The target is a DUF393 domain-containing protein from a marine sediment metagenome, possibly just one domain of it.

Target sequence: MRLTKFDETYIRANTKYFFGQKFITKEQCDSVMSWLKGKDDKEARILVVSWMRADAVWVEEMLPVAMRRFWYVAPLVFVGLKLIKRTLLKRVKELTSSSFKGVD

Starting binder sequence, a 90-residue minibinder: DLKDKLKNLDPDEFEDVMKEILKNLKKALFGSDDDDDDDDELFKIINELMYMLFEMIIDILKSGDYSEEAQEKIAAIFQFFNILRALRNA

The two are predicted to dock like this:
Amino acid sequence: MRLTKFDETYIRANTKYFFGQKFITKEQCDSVMSWLKGKDDKEARILVVSWMRADAVWVEEMLPVAMRRFWYVAPLVFVGLKLIKRTLLKRVKELTSSSFKGVD
Amino acid sequence: DLKDKLKNLDPDEFEDVMKEILKNLKKALFGSDDDDDDDDELFKIINELMYMLFEMIIDILKSGDYSEEAQEKIAAIFQFFNILRALRNA
């Protein structure tokens, strides 16, 4: 399965956010952006899978912290973050399954 | 250099080393009654570690190593990057 607009947006949005927050350098941001322009999307495919896996772990680890911080809407926080985690893991499964069946 | 040494570790070894680094950073940041001047230097160190970790991800992908072990390493690097990001914002 090829990268979708969602996958490319995930990388682009998160990378631009990291650069804007000064978590990464301009050169690092530009390197990632260059992978989104190429015909061969292998770097971007592996990056998005690894990034989504890490974010799914992070969302689950932050769930109790977020519910305590936003106690007044805790049920919405729970549902929202669980849904985000599920969406990320479903997409990871789709991307890794197509990698085994598709072009390597 | 520290980046090259961490890059050559398998994911389990990498996690062990990064956990020890995080323990020492948290101890320096929260476990001391030292003044806030030390905190500024620690935040610079945290930023430099974040730059190093993200560069490691870029280096692995540029090398063409797309193995399952490399993907696990990249995911572990992201996890520690996220922890450092939280410390930076704390």

Every structure and binding change described here is a computational prediction, and none has been confirmed by measurement.

## Mutant 1

Could the binder substitutions Ala75→Ile + Phe78→His + Ala86→Ser boost affinity for the target?

Prediction: No, they likely reduce it sharply.

In the starting design, Phe78 on binder helix 4 lies against target Leu47, Ser50, Trp51 and Ala54. Ala75 grazes target Ser50 and Ala54, and Ala86 rests on target Trp58. The mutant has no reliable bound structure. A polar histidine may suit Phe78's largely hydrophobic site poorly, though the three effects cannot be separated.

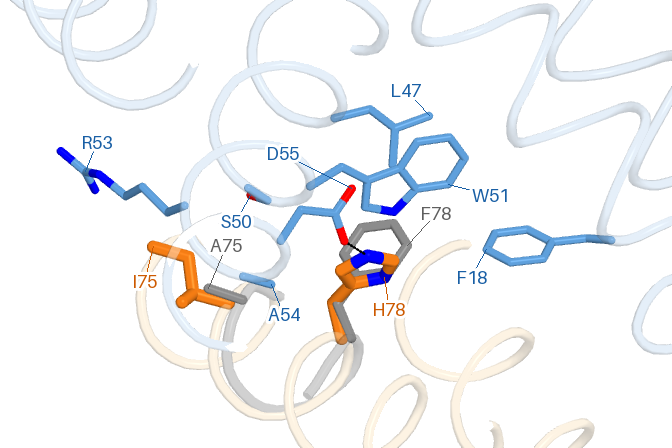
Phe78→His and Ala75→Ile near target Leu47, Ser50, Trp51 and Ala54, with old side chains gray, new ones orange and target residues blue. Here and below, any dashes link polar atoms that lie close in one sampled model; the text goes by what most predictions agree on, which may be fewer bonds.

## Mutant 2

Does Ile58→Gln + Leu61→His + Asn89→Leu damage the interface?

Prediction: Yes, binding likely suffers badly.

On binder helix 3, Ile58 and Leu61 both contact target Trp35. Ile58 also meets target Gln28 and Ser31, and Leu61 meets target Glu43, Ile46 and Leu47. Asn89 only brushes target Phe23. The mutant cannot be placed with confidence, plausibly because two hydrophobic anchors turn polar.

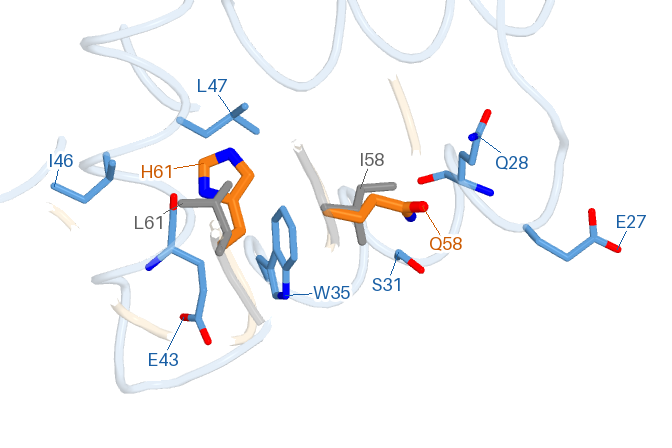
Ile58→Gln and Leu61→His near target Gln28, Trp35, Ile46 and Leu47, with the mutant overlaid on the earlier pose.

## Mutant 3

Does the Tyr51→Met + Phe54→Glu + Leu61→Gln mutant enhance binding?

Prediction: No, it greatly reduces binding.

Binder Tyr51 covers the target loop at Phe23, Ile24 and Thr25, while Phe54 sits among target Phe18, Ile24, Gln28, Val32 and Trp51. Again no dependable complex emerges. Burying a charge in Phe54's oily pocket is probably costly, as is making Leu61 polar.

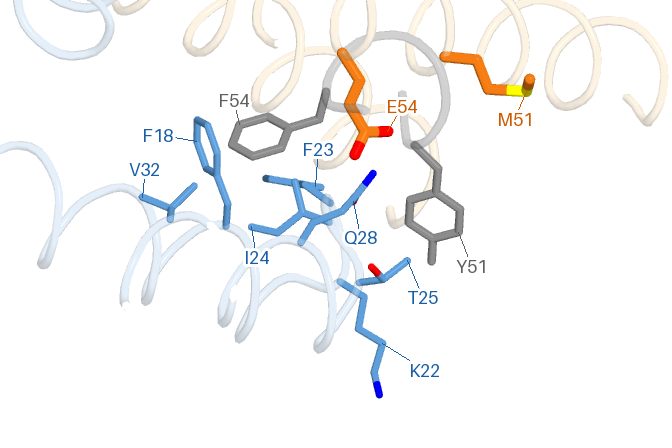
Phe54→Glu and Tyr51→Met near target Phe18, Phe23, Ile24 and Val32, with the mutant overlaid on the earlier pose.

## Mutant 4

How would you rate Glu55→Asp + Ala75→Thr for binding?

Prediction: Beneficial, most likely.

Shortening binder Glu55 turns its hydrogen bond with target Gln28 into a glancing contact. Thr75, however, settles against target Arg53 and Ala54, and binder Asn82 gains a hydrogen bond to target Asp55. Threonine may fill space that alanine leaves empty. Both substitutions carry forward as the best design so far.

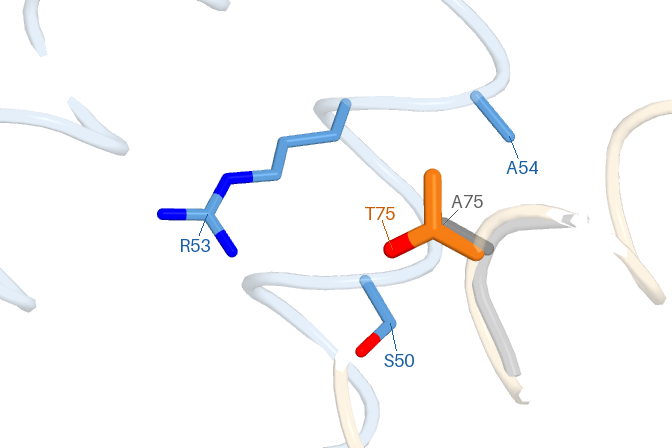
Ala75→Thr beside target Ser50, Arg53 and Ala54.

## Mutant 5

Could Leu61→His + Gln71→Asp + Ala86→Glu strengthen binding?

Prediction: No, it likely weakens binding considerably.

Binder position 71 trades contact with target Ile46 for a hydrogen bond to target Ser50 and a salt bridge with target Arg53. Glu86 reaches target Met62 as well as Trp58. His61 loses target Glu43 and sets a polar ring against target Trp35, Ile46 and Leu47, a mismatch that may outweigh the gains.

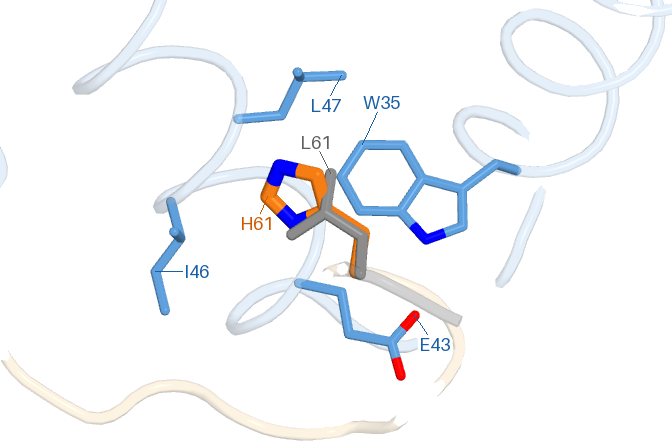
Leu61→His among target Trp35, Glu43, Ile46 and Leu47.

## Mutant 6

Can you tell whether Asp1→Ser + Val17→Ala + Ala86→Asp harms the interface?

Prediction: No, it likely benefits binding.

Binder positions 1 and 17 make no lasting target contact, before or after. Asp86 stays against target Trp58 and adds a hydrogen bond, for which the indole NH is a natural donor. Binder Asn47 also bonds to the backbone of target Lys22, while Asn82 and Arg85 each lose an aromatic contact. Asp86 is a plausible but unproven cause of the gain. All three substitutions join the best design so far.

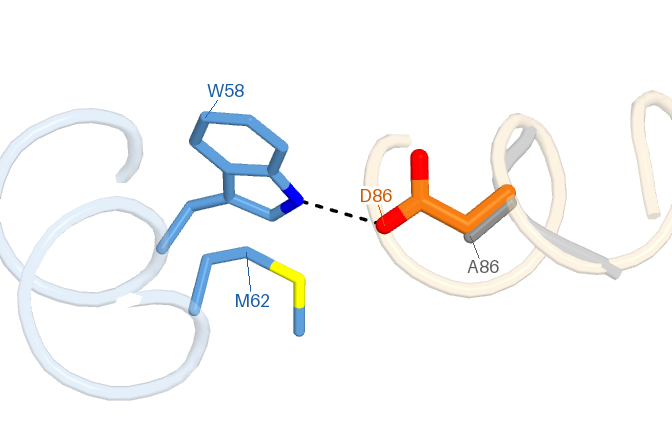
Ala86→Asp beside target Trp58 and Met62.

## Mutant 7

Does the Ile58→Arg + Tyr66→His mutant bind more tightly?

Prediction: No, it binds far more weakly.

Binder Arg58 forms a salt bridge with target Glu27 and a hydrogen bond with target Ser31, but leaves target Trp35. In a binder loop, His66 keeps tyrosine's contacts with target Lys42 and Ile46 and adds Glu43. Binder Phe54 slips off target Phe18 and Trp51. Exposed polar bonds seem a poor exchange for hydrophobic packing.

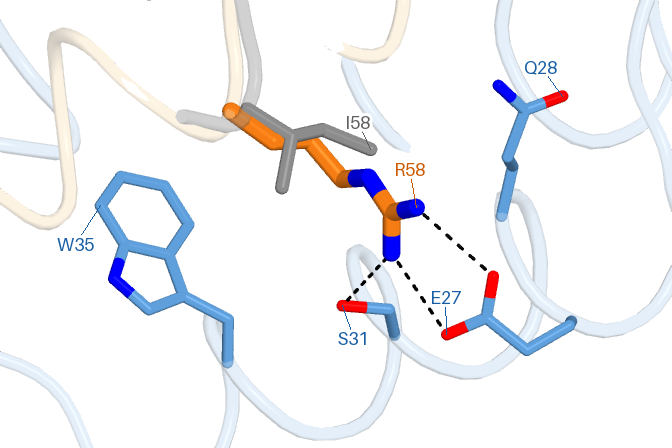
Ile58→Arg near target Glu27, Gln28, Ser31 and Trp35.

## Mutant 8

Rate Asn47→Phe + Arg85→Gln + Asn89→Gly as a change to binding.

Prediction: Very harmful, most likely.

Binder Phe47 replaces the hydrogen bond to target Lys22 with packing against Lys22 and Phe23. Gln85 keeps arginine's contact with target Phe23, while Gly89 gives up a faint one. Binder Phe54 loses target Trp51, and Ile58 loses target Ser31. These shifts, or glycine's tendency to loosen helices, may contribute.

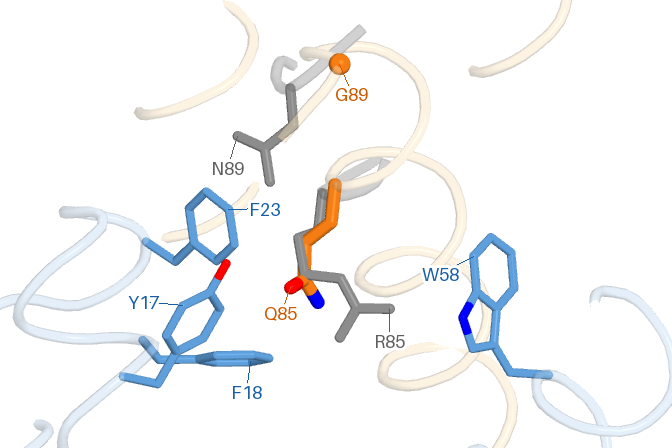
Arg85→Gln and Asn89→Gly near target Tyr17, Phe18, Phe23 and Trp58.

## Mutant 9

Could Leu61→Met + Phe81→Met + Asp86→Val raise affinity?

Prediction: No, it likely lowers it steeply.

All three binder positions lose contacts. Met61 keeps only target Trp35 and Leu47. Met81 keeps target Phe18 but releases Phe23 and Ile24, and Val86 cannot hydrogen-bond to target Trp58. Binder Ile58 also leaves target Ser31 and Trp35. Position 61 may need leucine's shape as well as its hydrophobicity.

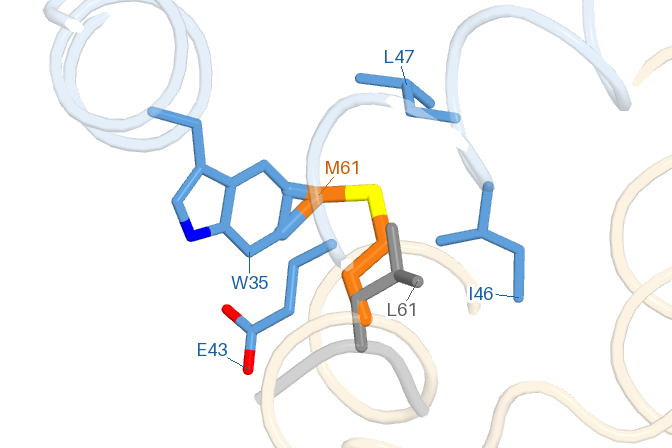
Leu61→Met among target Trp35, Glu43, Ile46 and Leu47.

## Mutant 10

Would Met50→Leu + Lys62→Phe + Arg88→Thr damage the interface?

Prediction: Yes, binding likely suffers severely.

Binder Met50 and Arg88 both lean on target Phe23, and Arg88 hydrogen-bonds to the backbone of target Gln21. Lys62 skims target Ser31 and Trp35. The mutant yields no trustworthy pose, so the contacts cannot show which change matters.

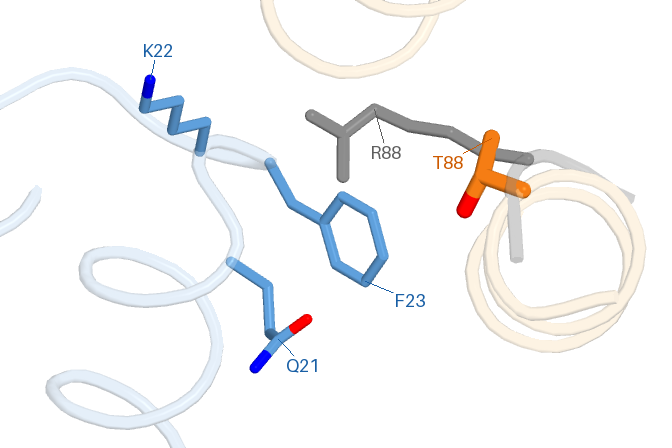
Arg88→Thr near target Gln21, Lys22 and Phe23.

## Mutant 11

Does the Tyr51→Leu + Ile58→His + Asn89→Met mutant improve binding?

Prediction: No, binding falls a long way.

Binder Leu51 retains target Ile24 and the backbone hydrogen bond to target Gln28, but loses Phe23 and Thr25. His58 holds only target Trp35, and binder Phe54 and Leu61 each shed a contact. Met89 gains packing on target Phe23, apparently too little to offset the thinner coverage along helix 3.

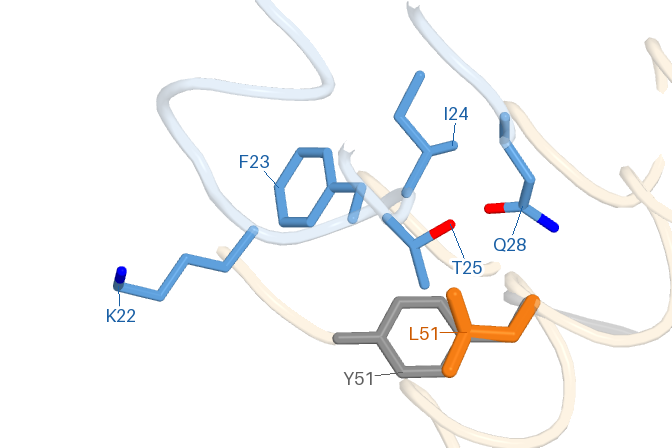
Tyr51→Leu beside target Phe23, Ile24, Thr25 and Gln28.

## Mutant 12

How does Asn47→Ile + Tyr51→Lys + Phe81→Val rate for binding?

Prediction: Beneficial, most likely.

Binder Ile47 exchanges the hydrogen bond to target Lys22 for packing on target Phe23. Lys51 preserves all of tyrosine's contacts, probably because its long hydrocarbon stem can span the loop with its charge in water. Val81 keeps only target Phe18, so the larger ring appears dispensable here. No single substitution can be credited, and all three enter the best design so far.

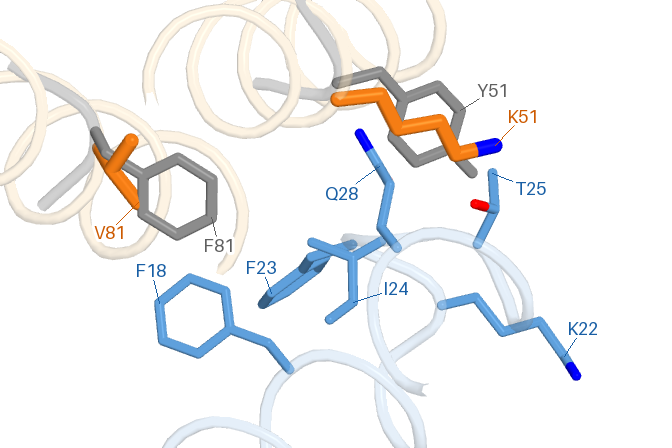
Tyr51→Lys and Phe81→Val near target Phe18, Phe23, Ile24 and Thr25.

## Mutant 13

Could Phe54→Ile + Arg85→Lys + Arg88→Lys boost affinity?

Prediction: No, it likely cuts it substantially.

Both binder lysines rest on target Phe23, which Arg88 already contacts and Arg85 only grazes. Ile54 keeps target Ile24 and Gln28 but no longer reaches Val32 or Trp51. An underfilled pocket is the likeliest explanation.

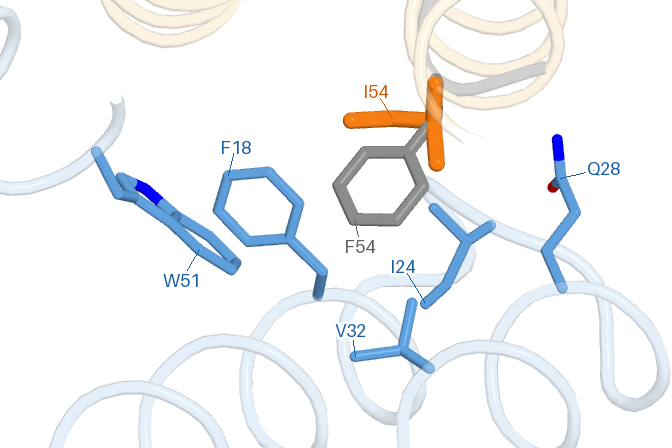
Phe54→Ile among target Phe18, Ile24, Val32 and Trp51.

## Mutant 14

Can you tell whether Gln79→Met + Arg88→Ala weakens the interface?

Prediction: No, binding likely holds about level.

Binder Met79 contacts target Ala54 and Val57 just as glutamine does, and Ala88 still meets target Phe23. Binder Arg85 picks up target Tyr17. With no clear gain, neither substitution is kept.

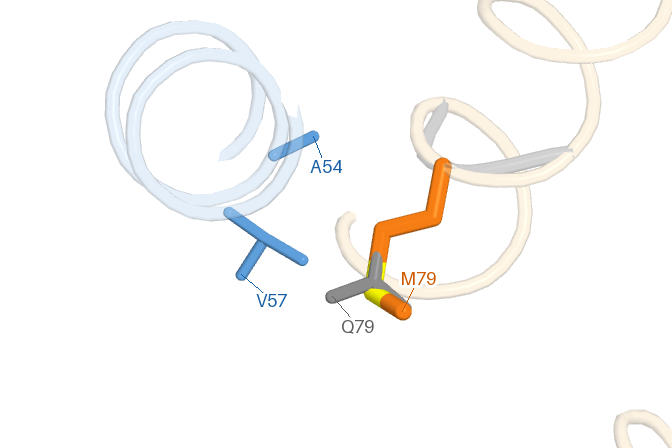
Gln79→Met beside target Ala54 and Val57.

## Mutant 15

Does the Asp39→Lys + Ile47→Gln + Asp86→Glu mutant enhance binding?

Prediction: No, it reduces binding.

Binder position 39 remains without a stable target contact. Gln47 keeps target Phe23 and adds contact with Lys22 and a hydrogen bond to the Gln21 backbone. Glu86 lies against target Trp58 without aspartate's hydrogen bond, perhaps because it is too long. Binder Lys51 also stops packing on target Phe23, though their backbones now bond.

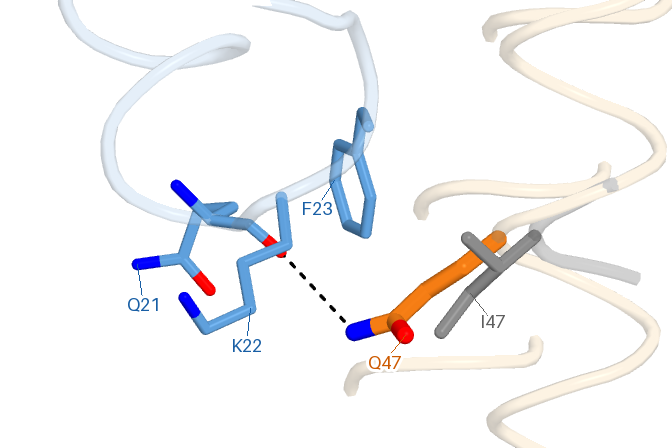
Ile47→Gln near target Gln21, Lys22 and Phe23.

## Mutant 16

Rate Asn82→Phe + Arg88→Ile as a modification to binding.

Prediction: Harmful, most likely.

Binder Phe82 touches target Phe18, Trp51, Ala54, Asp55 and Trp58, but sacrifices the hydrogen bond to that aspartate. Ile88 stays on target Phe23, while binder Ile47 leaves it. Covering a charged group without a polar partner may cost more than the extra packing earns.

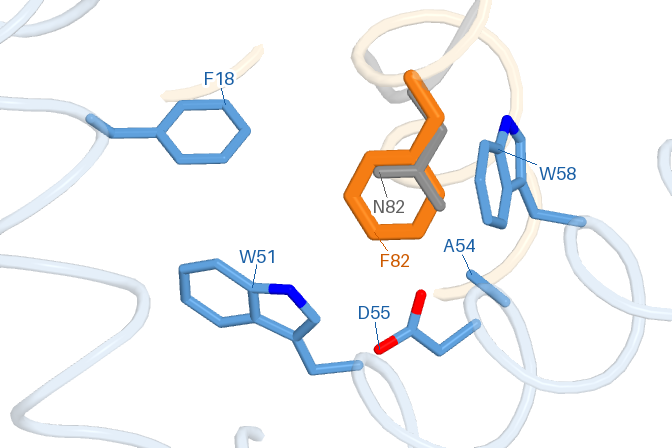
Asn82→Phe among target Phe18, Trp51, Asp55 and Trp58.

## Mutant 17

Could Met18→Ser + Glu48→Asp + Gln79→Met strengthen binding?

Prediction: No, it likely weakens binding markedly.

Binder positions 18 and 48 have no persistent target contact in either form, and Met79 keeps target Ala54 and Val57. The contacts do not explain the drop. Since Met79 is tolerated in mutant 14, the other two substitutions may unsettle the binder's fold, as serine and aspartate are weaker helix formers.

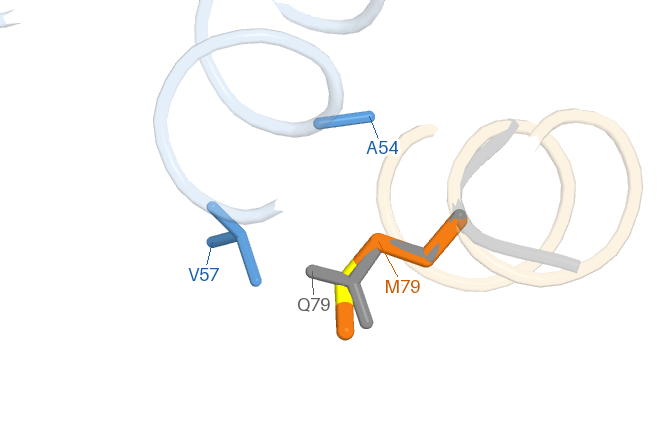
Gln79→Met next to target Ala54 and Val57.

## The overall best design

Mutant 12 is the overall best and is predicted to bind far better than the start. It carries Asp1→Ser + Val17→Ala + Asn47→Ile + Tyr51→Lys + Glu55→Asp + Ala75→Thr + Phe81→Val + Ala86→Asp, and its interface is modelled with confidence.

Final binder sequence: SLKDKLKNLDPDEFEDAMKEILKNLKKALFGSDDDDDDDDELFKIIIELMKMLFDMIIDILKSGDYSEEAQEKITAIFQFVNILRDLRNA

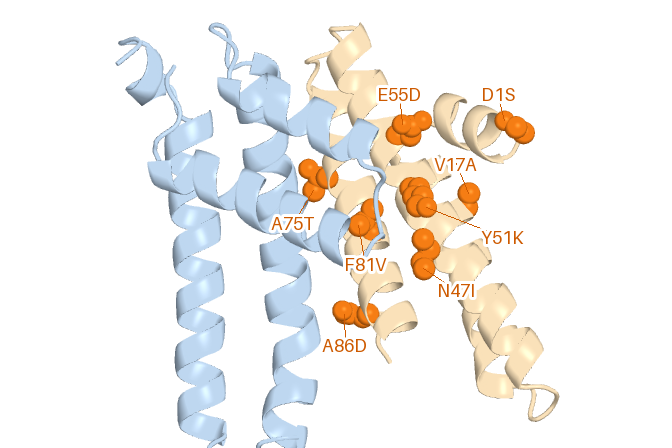
The whole final complex, with the target pale blue, the binder pale orange and side chains that differ from the start as orange spheres.

## What this target wants

The predictions favor a hydrophobic core on binder helices 3 and 4. Phe54 supplies a large ring against target Ile24, Val32 and Trp51, and Phe78 another against target Leu47 and Trp51. Ile58 and Leu61 set branched side chains against target Trp35. Every mutant altering one of these four is predicted to bind far worse, though each also carries other substitutions.

At the target's Phe23 loop, the favored arrangement is nonpolar Ile47 and Met50 with a long side chain such as lysine at binder position 51. Nearby, a small valine suffices at 81. Compact polar binder residues complete the interface: Asp55 bonds to target Gln28, Asn82 to target Asp55 and Asp86 to target Trp58, while Thr75 fits against target Ser50 and Arg53.

The predictions argue against making the core polar or smaller, trading its packing for salt bridges, and replacing those short hydrogen-bonding residues with bulkier ones. They also suggest caution with substitutions away from the interface, which may weaken the helices that hold these side chains in place.